The nanobody covers a surface of helices and loops on a DUF3795 domain-containing protein from Eubacteriales, where nonpolar side chains lie among polar and charged ones. All the complexes described here are models, and the binding outcomes are predicted from them rather than measured.

Target sequence: MDKLIAYCGINCSTCPLFIATSTENISLKQELADKWGEIYKRTFDIEEMKCYGCKSGRKFFLSDKCNITQCNTSKGIHTCKQCSNSPCKRINEFYEWQKNNKTGVEFI

Starting nanobody: QVKLQESGGGLVQPGESLTLSCAVSVRFFQYYPVGWYRQAPGKQREMVASISFFGTTKYLDSVKGRFTVSRDNTKNTVKLQMNSLKPEDTAIYYCNAAQHGKSGAERYWGQGTQVTVSS

Computed backbone of the complex, before any changes:
Amino acid sequence: MDKLIAYCGINCSTCPLFIATSTENISLKQELADKWGEIYKRTFDIEEMKCYGCKSGRKFFLSDKCNITQCNTSKGIHTCKQCSNSPCKRINEFYEWQKNNKTGVEFI
Amino acid sequence: QVKLQESGGGLVQPGESLTLSCAVSVRFFQYYPVGWYRQAPGKQREMVASISFFGTTKYLDSVKGRFTVSRDNTKNTVKLQMNSLKPEDTAIYYCNAAQHGKSGAERYWGQGTQVTVSS
Repeated sequence: MDKLIAYCGINCSTCPLFIATSTENISLKQELADKWGEIYKRTFDIEEMKCYGCKSGRKFFLSDKCNITQCNTSKGIHTCKQCSNSPCKRINEFYEWQKNNKTGVEFI
Repeated sequence: QVKLQESGGGLVQPGESLTLSCAVSVRFFQYYPVGWYRQAPGKQREMVASISFFGTTKYLDSVKGRFTVSRDNTKNTVKLQMNSLKPEDTAIYYCNAAQHGKSGAERYWGQGTQVTVSS
């Protein structure tokens, strides 16, 4: 099981926040805080910009109440691609939101 | 090991164009800001253009509208399109990948490529 593939299908190994965290790249954390601050309509402190993957227990704090994670875990699956209803409305809206806002994440 | 290699320099006439290319062989290249710098004889090295992870660009005032920086993360390259070249653009052009990490700033330089615009 690849712990660097998020339940939603984001590739954590290419995610800019994961990379900034694992390489301690302060410049990238600041660029993310600025960009994602515009997208999420809030200010991010650089200390909040950390993530080791949603399956790690040390994830980005906005992921703590992720409905996609809850859906996957309730079904005993590891990605939405394993779901018999995939792609569902929830995951399609999530994919489109990430794409439209150009968050910098990539999907498997 | 970080390696940057510039190409595309040459001798041109005023008003002509050149495209410089920088091949970057560094892990996580797409996450580094990359910049073009130049150094003319007897002058200090100056930033000409830069491009960030999300594609934000910055330019030296004297090259705005004439130079365009772009990056291709699938090919690990950064390009500098130089149009309407002037004799004062004559310099050695360097590409640079830089980040500010836990241990302070890290900067990696290429060997440079000569651009000469005849006067």

Numbering runs sequentially along each chain, with no antibody scheme. Every replacement is in the nanobody, usually in its binding loops, CDR1 to CDR3. Each trial is compared with the template, the best design so far.

## Trial 1: Positions 31 and 52

What does Y31->S + S52->M do, shrinking a CDR1 side chain and enlarging one in CDR2? The variant is predicted to bind more weakly, so the template stays. Y31 lies against the target's T14, P16, I19 and L28 and hydrogen-bonds to the T14 backbone. Serine gives this up for a backbone hydrogen bond to the target's N25. Methionine touches the target's E31 but loses the hydrogen bond S52 makes to it. A new contact between the nanobody's Q30 and the target's I19 apparently cannot cover these losses.

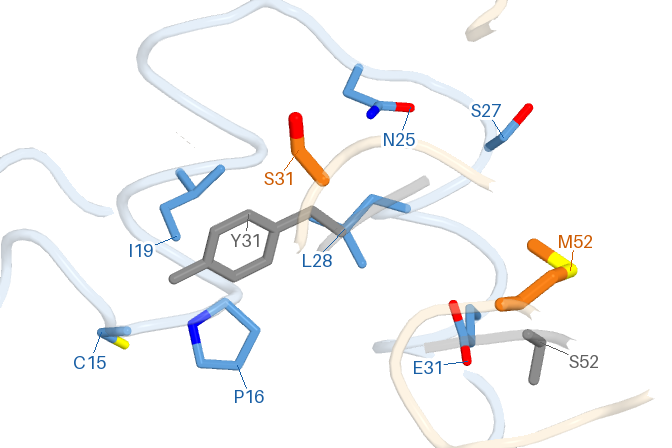
Y31->S + S52->M, with old side chains in gray, new ones in orange and target residues, including P16, I19, N25, L28 and E31, in blue. Here and below, any dashes link polar atoms that lie close in one sampled model; the text goes by what most predictions agree on, which may be fewer bonds.

## Trial 2: Positions 54 and 102

How does F54->L + K102->R fare, with each residue keeping its chemical class? Predicted binding is sharply reduced, and the pair is dropped. In CDR2, F54 nestles among the target's E31, L32, K35 and T103, while the nanobody's K102 in CDR3 forms a salt bridge with the target's E24. Leucine may fill the ring's space poorly, but the variant has no reliable pose to check.

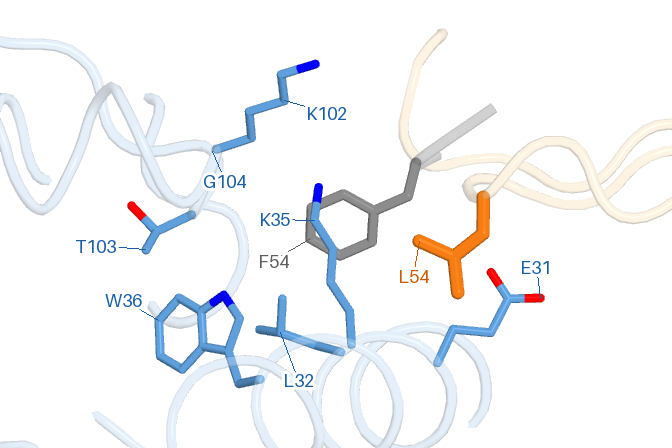
F54->L beside target residues E31, L32, K35 and T103.

## Trial 3: Positions 53 and 99

What follows from adding charges with F53->D + Q99->R? The pair is computed to be strongly unfavorable and is set aside, with no dependable model of the complex. F53 in CDR2 rests on the target's nonpolar P16 and L28, probably a poor setting for aspartate. Arginine could also disrupt the hydrogen bond from Q99 in CDR3 to the target's N25.

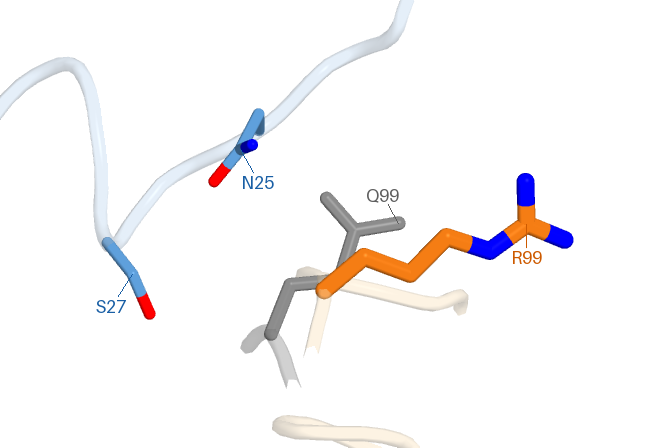
Q99->R laid onto the template's pose, with target residues N25 and S27.

## Trial 4: Positions 54 and 99

What about a tyrosine in both CDR2 and CDR3, F54->Y + Q99->Y? This design is predicted to bind far more weakly and is not kept. Its placement is uncertain. The added hydroxyl at 54 may not fit near the target's L32 and K35, or a ring at 99 may be unable to take over glutamine's bond to N25.

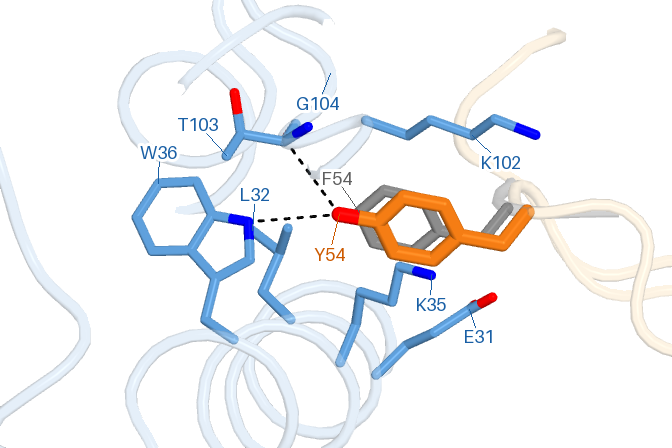
F54->Y among the target's E31, L32, K35 and T103.

## Trial 5: Positions 31 and 54

How do charges compare with rings in Y31->R + F54->E? Predicted binding falls steeply, leaving the template in place. Glutamate might in principle pair with the target's K35, but the target's acidic E31 is also close. Both rings normally cover nonpolar surface, and their loss plausibly explains why no convincing complex emerges.

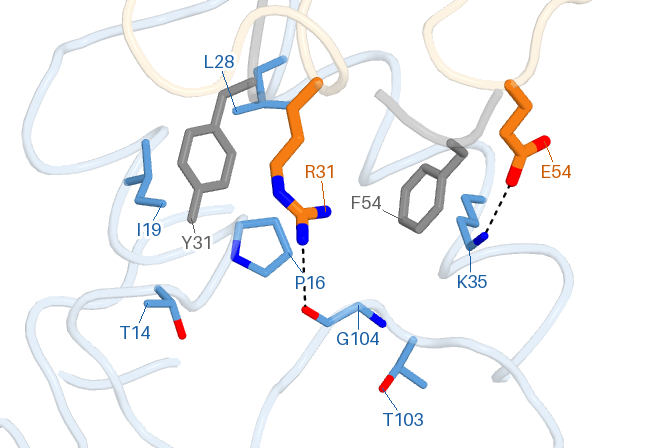
Y31->R + F54->E with the target's P16, I19, L28, K35 and T103.

## Trial 6: Positions 31 and 54

And if the same positions receive Y31->W + F54->L? The change is computed to be highly unfavorable and is discarded. Tryptophan is bulkier than tyrosine and lacks its hydroxyl, a likely partner for the target's T14 backbone. With the pose unresolved and F54->L already part of a large predicted loss, tryptophan's own effect is unknown.

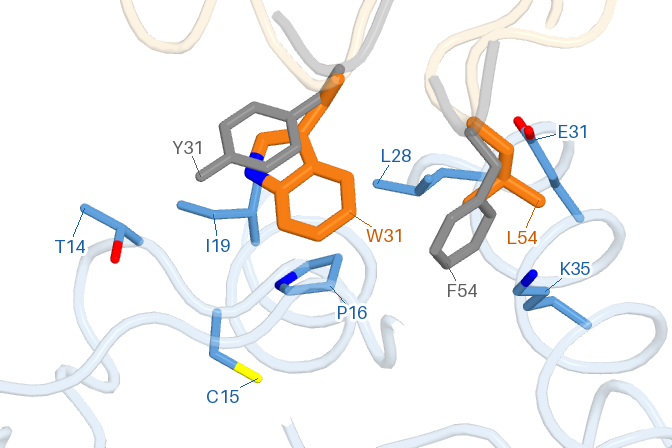
Y31->W + F54->L overlaid on the template's pose, near the target's T14, I19, L28, E31 and K35.

## Trial 7: Positions 53 and 99

What happens when polar and nonpolar character trade places in F53->Q + Q99->L? The variant is predicted to bind much more weakly, and the template holds. No trustworthy pose is found. Glutamine is probably a poor cover for the target's P16 and L28, and leucine's side chain cannot hydrogen-bond to its N25.

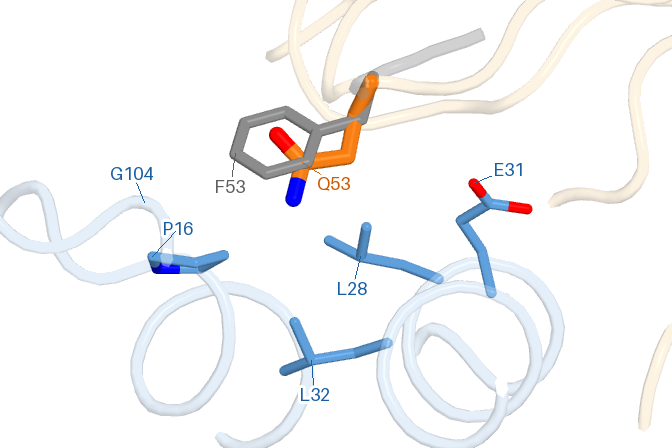
F53->Q beside target residues P16, L28 and E31.

## Trial 8: Positions 53 and 102

Where does F53->Y + K102->R lead? Predicted binding is essentially unchanged, so the template is retained. Like phenylalanine, Y53 sits on the target's P16 and L28, its backbone bonded to E31. R102 still touches the target's E24, though without the salt bridge. Since arginine is tolerated here, F54->L becomes the likelier cause of the loss in trial 2.

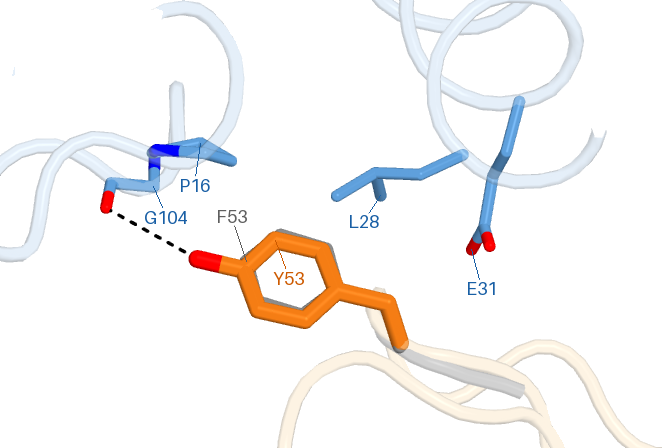
F53->Y with the target's P16, L28, E31 and G104.

## Trial 9: Positions 53 and 54

What comes of changing neighbors in CDR2 with F53->P + F54->L? Predicted binding is greatly reduced, and neither replacement is kept. The model cannot settle on a complex. Both rings are gone, and proline lacks the backbone NH that probably lets position 53 bond to the target's E31.

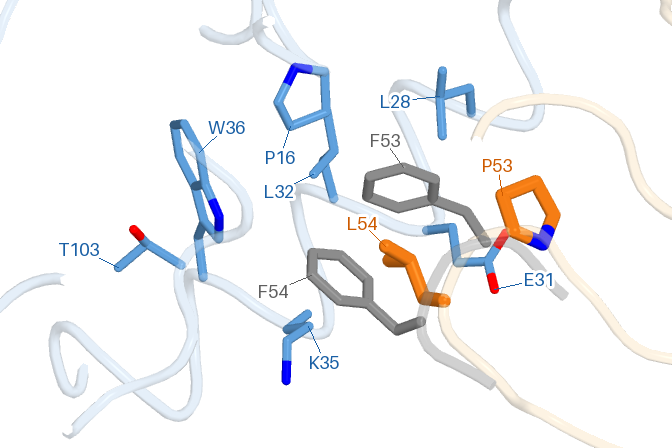
F53->P + F54->L near the target's P16, L28, E31, L32 and K35.

## Trial 10: Positions 30 and 100

What is the effect of Q30->K + H100->R, basic residues in CDR1 and CDR3? This design is predicted to bind more tightly and becomes the template. Q30 has no consistent partner, whereas K30 forms a salt bridge with the target's E106. R100 preserves histidine's backbone hydrogen bonds to the target's I26 and S27 and also leans against I26. Either addition could account for the gain. In this template, F53 also reaches the target's G104, and the nanobody's K102 touches E24 without a salt bridge.

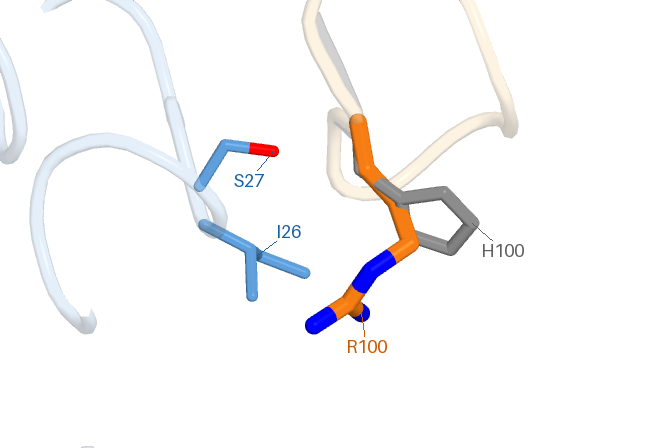
H100->R next to target residues I26 and S27.

## Trial 11: Positions 54 and 100

How does this template respond to F54->Q + R100->M? The pair is computed to be very unfavorable and is left behind, its pose uncertain. Methionine could in principle keep the backbone bonds to the target's I26 and S27. Suspicion falls more on glutamine, which removes the flat nonpolar face that meets the target's L32 and K35.

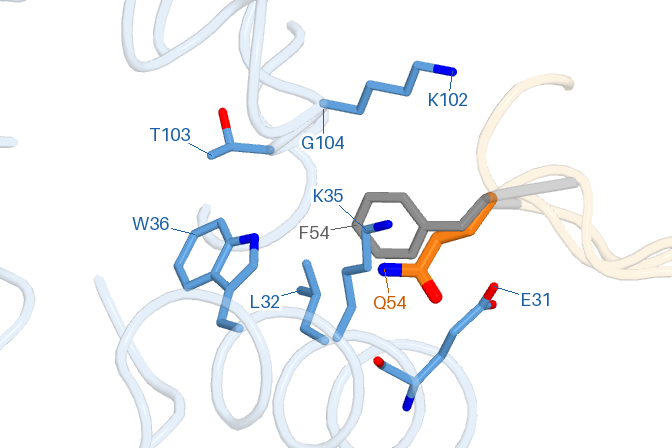
F54->Q laid onto the template's pose, among the target's E31, L32, K35 and T103.

## Trial 12: Positions 53 and 102

What if lysine enters CDR2 and leaves CDR3, through F53->K + K102->N? The variant is predicted to bind far more weakly and is passed over. It yields no credible complex. Lysine would bring a charge to the target's P16 and L28, where only rings have worked, while asparagine is shorter and has no charge to attract the target's E24.

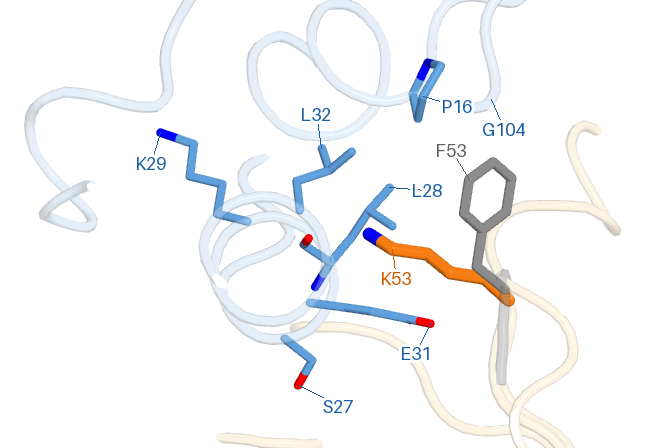
F53->K overlaid on the template's pose, with target residues P16, L28, E31 and G104.

## Trial 13: Positions 30 and 31

How does CDR1 take K30->N + Y31->S? Predicted binding drops heavily, and the template remains. Asparagine cannot form the salt bridge to the target's E106, and serine is too small to cover its I19 and L28. Y31->S still allowed a pose in trial 1 but no reliable one appears here, although the template and accompanying replacement both differ.

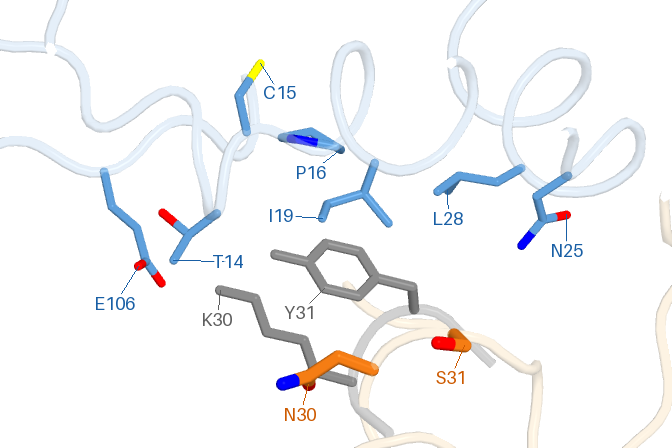
K30->N + Y31->S placed on the template's pose, near the target's T14, I19, L28 and E106.

## Trial 14: Positions 28 and 54

What results from F28->L + F54->N, which changes a phenylalanine in each of CDR1 and CDR2? The combination is computed to be strongly unfavorable and goes no further. F28 lies on the target's I19 and T23, a role leucine might partly fill. Small, polar asparagine seems the harsher change, though without a dependable pose the blame cannot be divided.

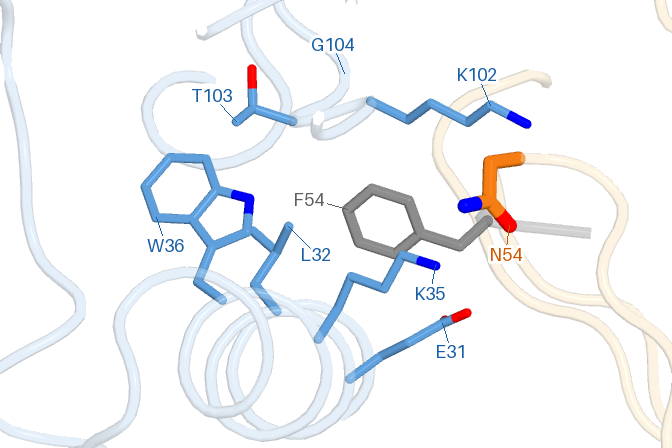
F54->N beside the target's E31, L32, K35 and T103.

## Trial 15: Positions 31 and 53

What happens with Y31->F + F53->S, which removes one hydroxyl and adds another? The design is predicted to bind much more weakly and is not adopted. Its position on the target is unresolved. Phenylalanine keeps the ring at 31 but has no side-chain group to bond with the target's T14, and serine would leave its P16 and L28 less covered.

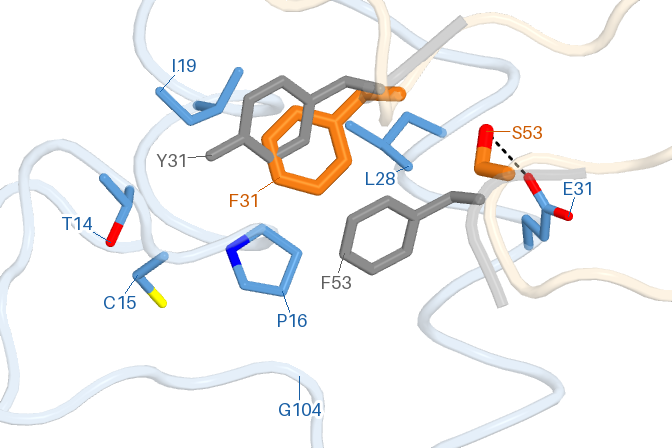
Y31->F + F53->S with target residues T14, P16, I19, L28 and E31.

## Trial 16: Positions 31 and 53

And what of Y31->R + F53->G at those same positions? Predicted binding is severely reduced, so the template stands. In it, both rings touch the target's P16 and L28. A charged chain and a residue with no side chain probably dismantle that shared nonpolar cluster, and no firm pose remains.

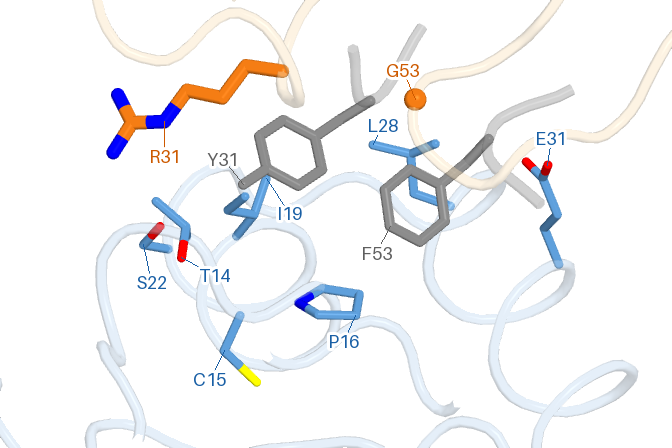
Y31->R + F53->G near the target's T14, P16, I19 and L28.

## Trial 17: Positions 54 and 100

How do two leucines, F54->L + R100->L, perform? They are computed to be highly unfavorable and are dropped, with no secure placement. Leucine at 100 might still touch the target's I26. F54->L, however, has now accompanied a large predicted loss with several different partners, suggesting that being nonpolar is not enough at 54.

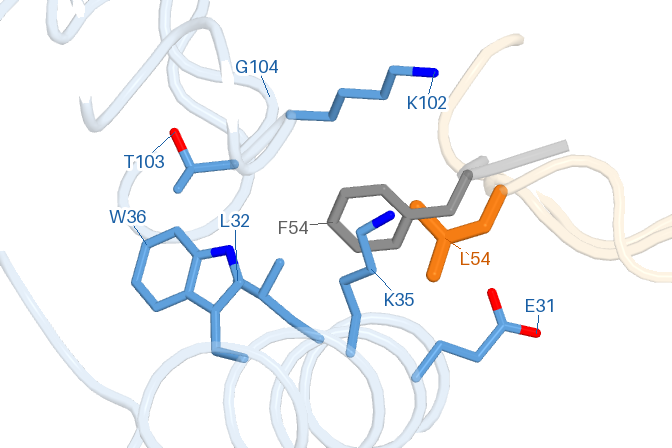
F54->L among target residues E31, L32, K35 and T103.

## Trial 18: Positions 101 and 102

What does G101->L + K102->R do within CDR3? Predicted binding is improved, and the pair enters the template. G101 only grazes the target's E24 and I26, while leucine settles against its N25. R102 keeps the contact with E24 and adds a salt bridge and a backbone-to-backbone hydrogen bond to it. Meanwhile, the nanobody's F28 and Y31 stop lying against the target's T23 and T14, respectively. Arginine showed no such bonds in trial 8, so L101 may help position it, though the templates also differ.

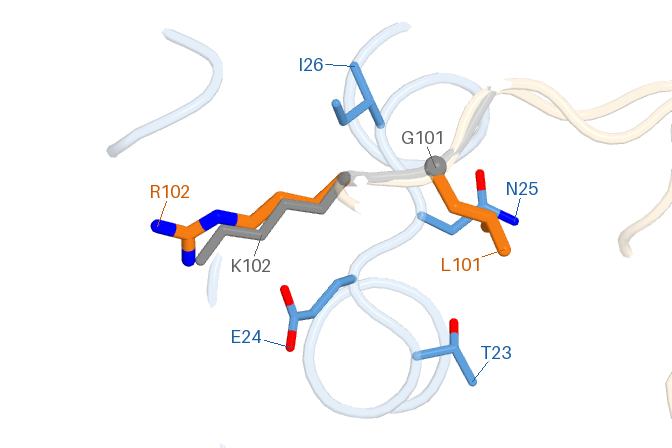
G101->L + K102->R beside the target's T23, E24, N25 and I26.

## Trial 19: Positions 33 and 55

What is the outcome of P33->I + G55->E, in CDR1 and CDR2? The variant is predicted to bind more tightly and becomes the template. Neither original residue has a lasting target contact, and the new ones only brush the surface, I33 at the target's S27 and E55 at its E31. The nanobody's F28 loses the target's I19, and Y31 loses P16. These contacts do not explain the gain. Replacing proline and glycine might alter loop shape.

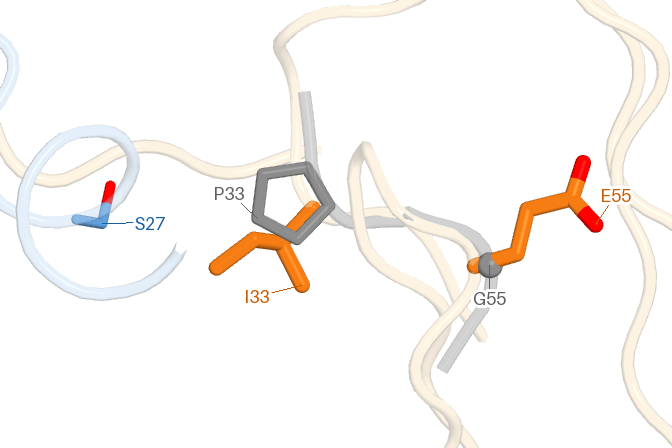
P33->I + G55->E with target residue S27.

## What the target wants

The best design carries Q30->K + P33->I + G55->E + H100->R + G101->L + K102->R. It has a confidently modeled interface and is predicted to bind far more tightly than the starting nanobody.

Final nanobody: QVKLQESGGGLVQPGESLTLSCAVSVRFFKYYIVGWYRQAPGKQREMVASISFFETTKYLDSVKGRFTVSRDNTKNTVKLQMNSLKPEDTAIYYCNAAQRLRSGAERYWGQGTQVTVSS

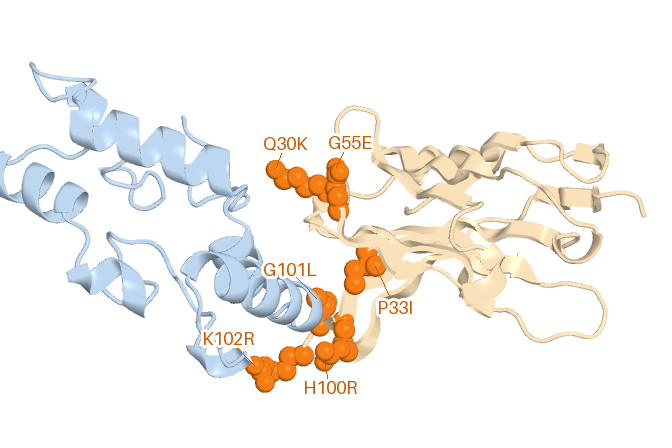
The whole final complex, with the target in pale blue, the nanobody in pale orange and side chains that differ from the start as orange spheres.

The predictions favor an aromatic core. The nanobody's Y31 covers the target's I19 and L28 and bonds to the T14 backbone. Position 53 suits phenylalanine or tyrosine over the target's P16 and L28. F54 meets the target's E31, L32, K35 and T103, and every variant lacking it, even with tyrosine, is predicted to bind far more weakly.

Around this core, the models favor keeping hydrogen-bonding side chains at S52 and Q99, facing the target's E31 and N25. They also favor basic residues at 30 and 102, opposite the target's E106 and E24, although R102 comes close to the target's like-charged K29. Long side chains at 100 and 101, arginine and leucine here, add contact with the target's I26 and N25, while the CDR3 backbone bonds to E24, I26 and S27. I33 and E55 belong to a favorable pair with no clear role at the interface.

Because replacements come in pairs, these individual preferences remain inferences. The predictions argue most clearly against replacing F54 or exchanging the rings at 31 and 53 for small or charged side chains.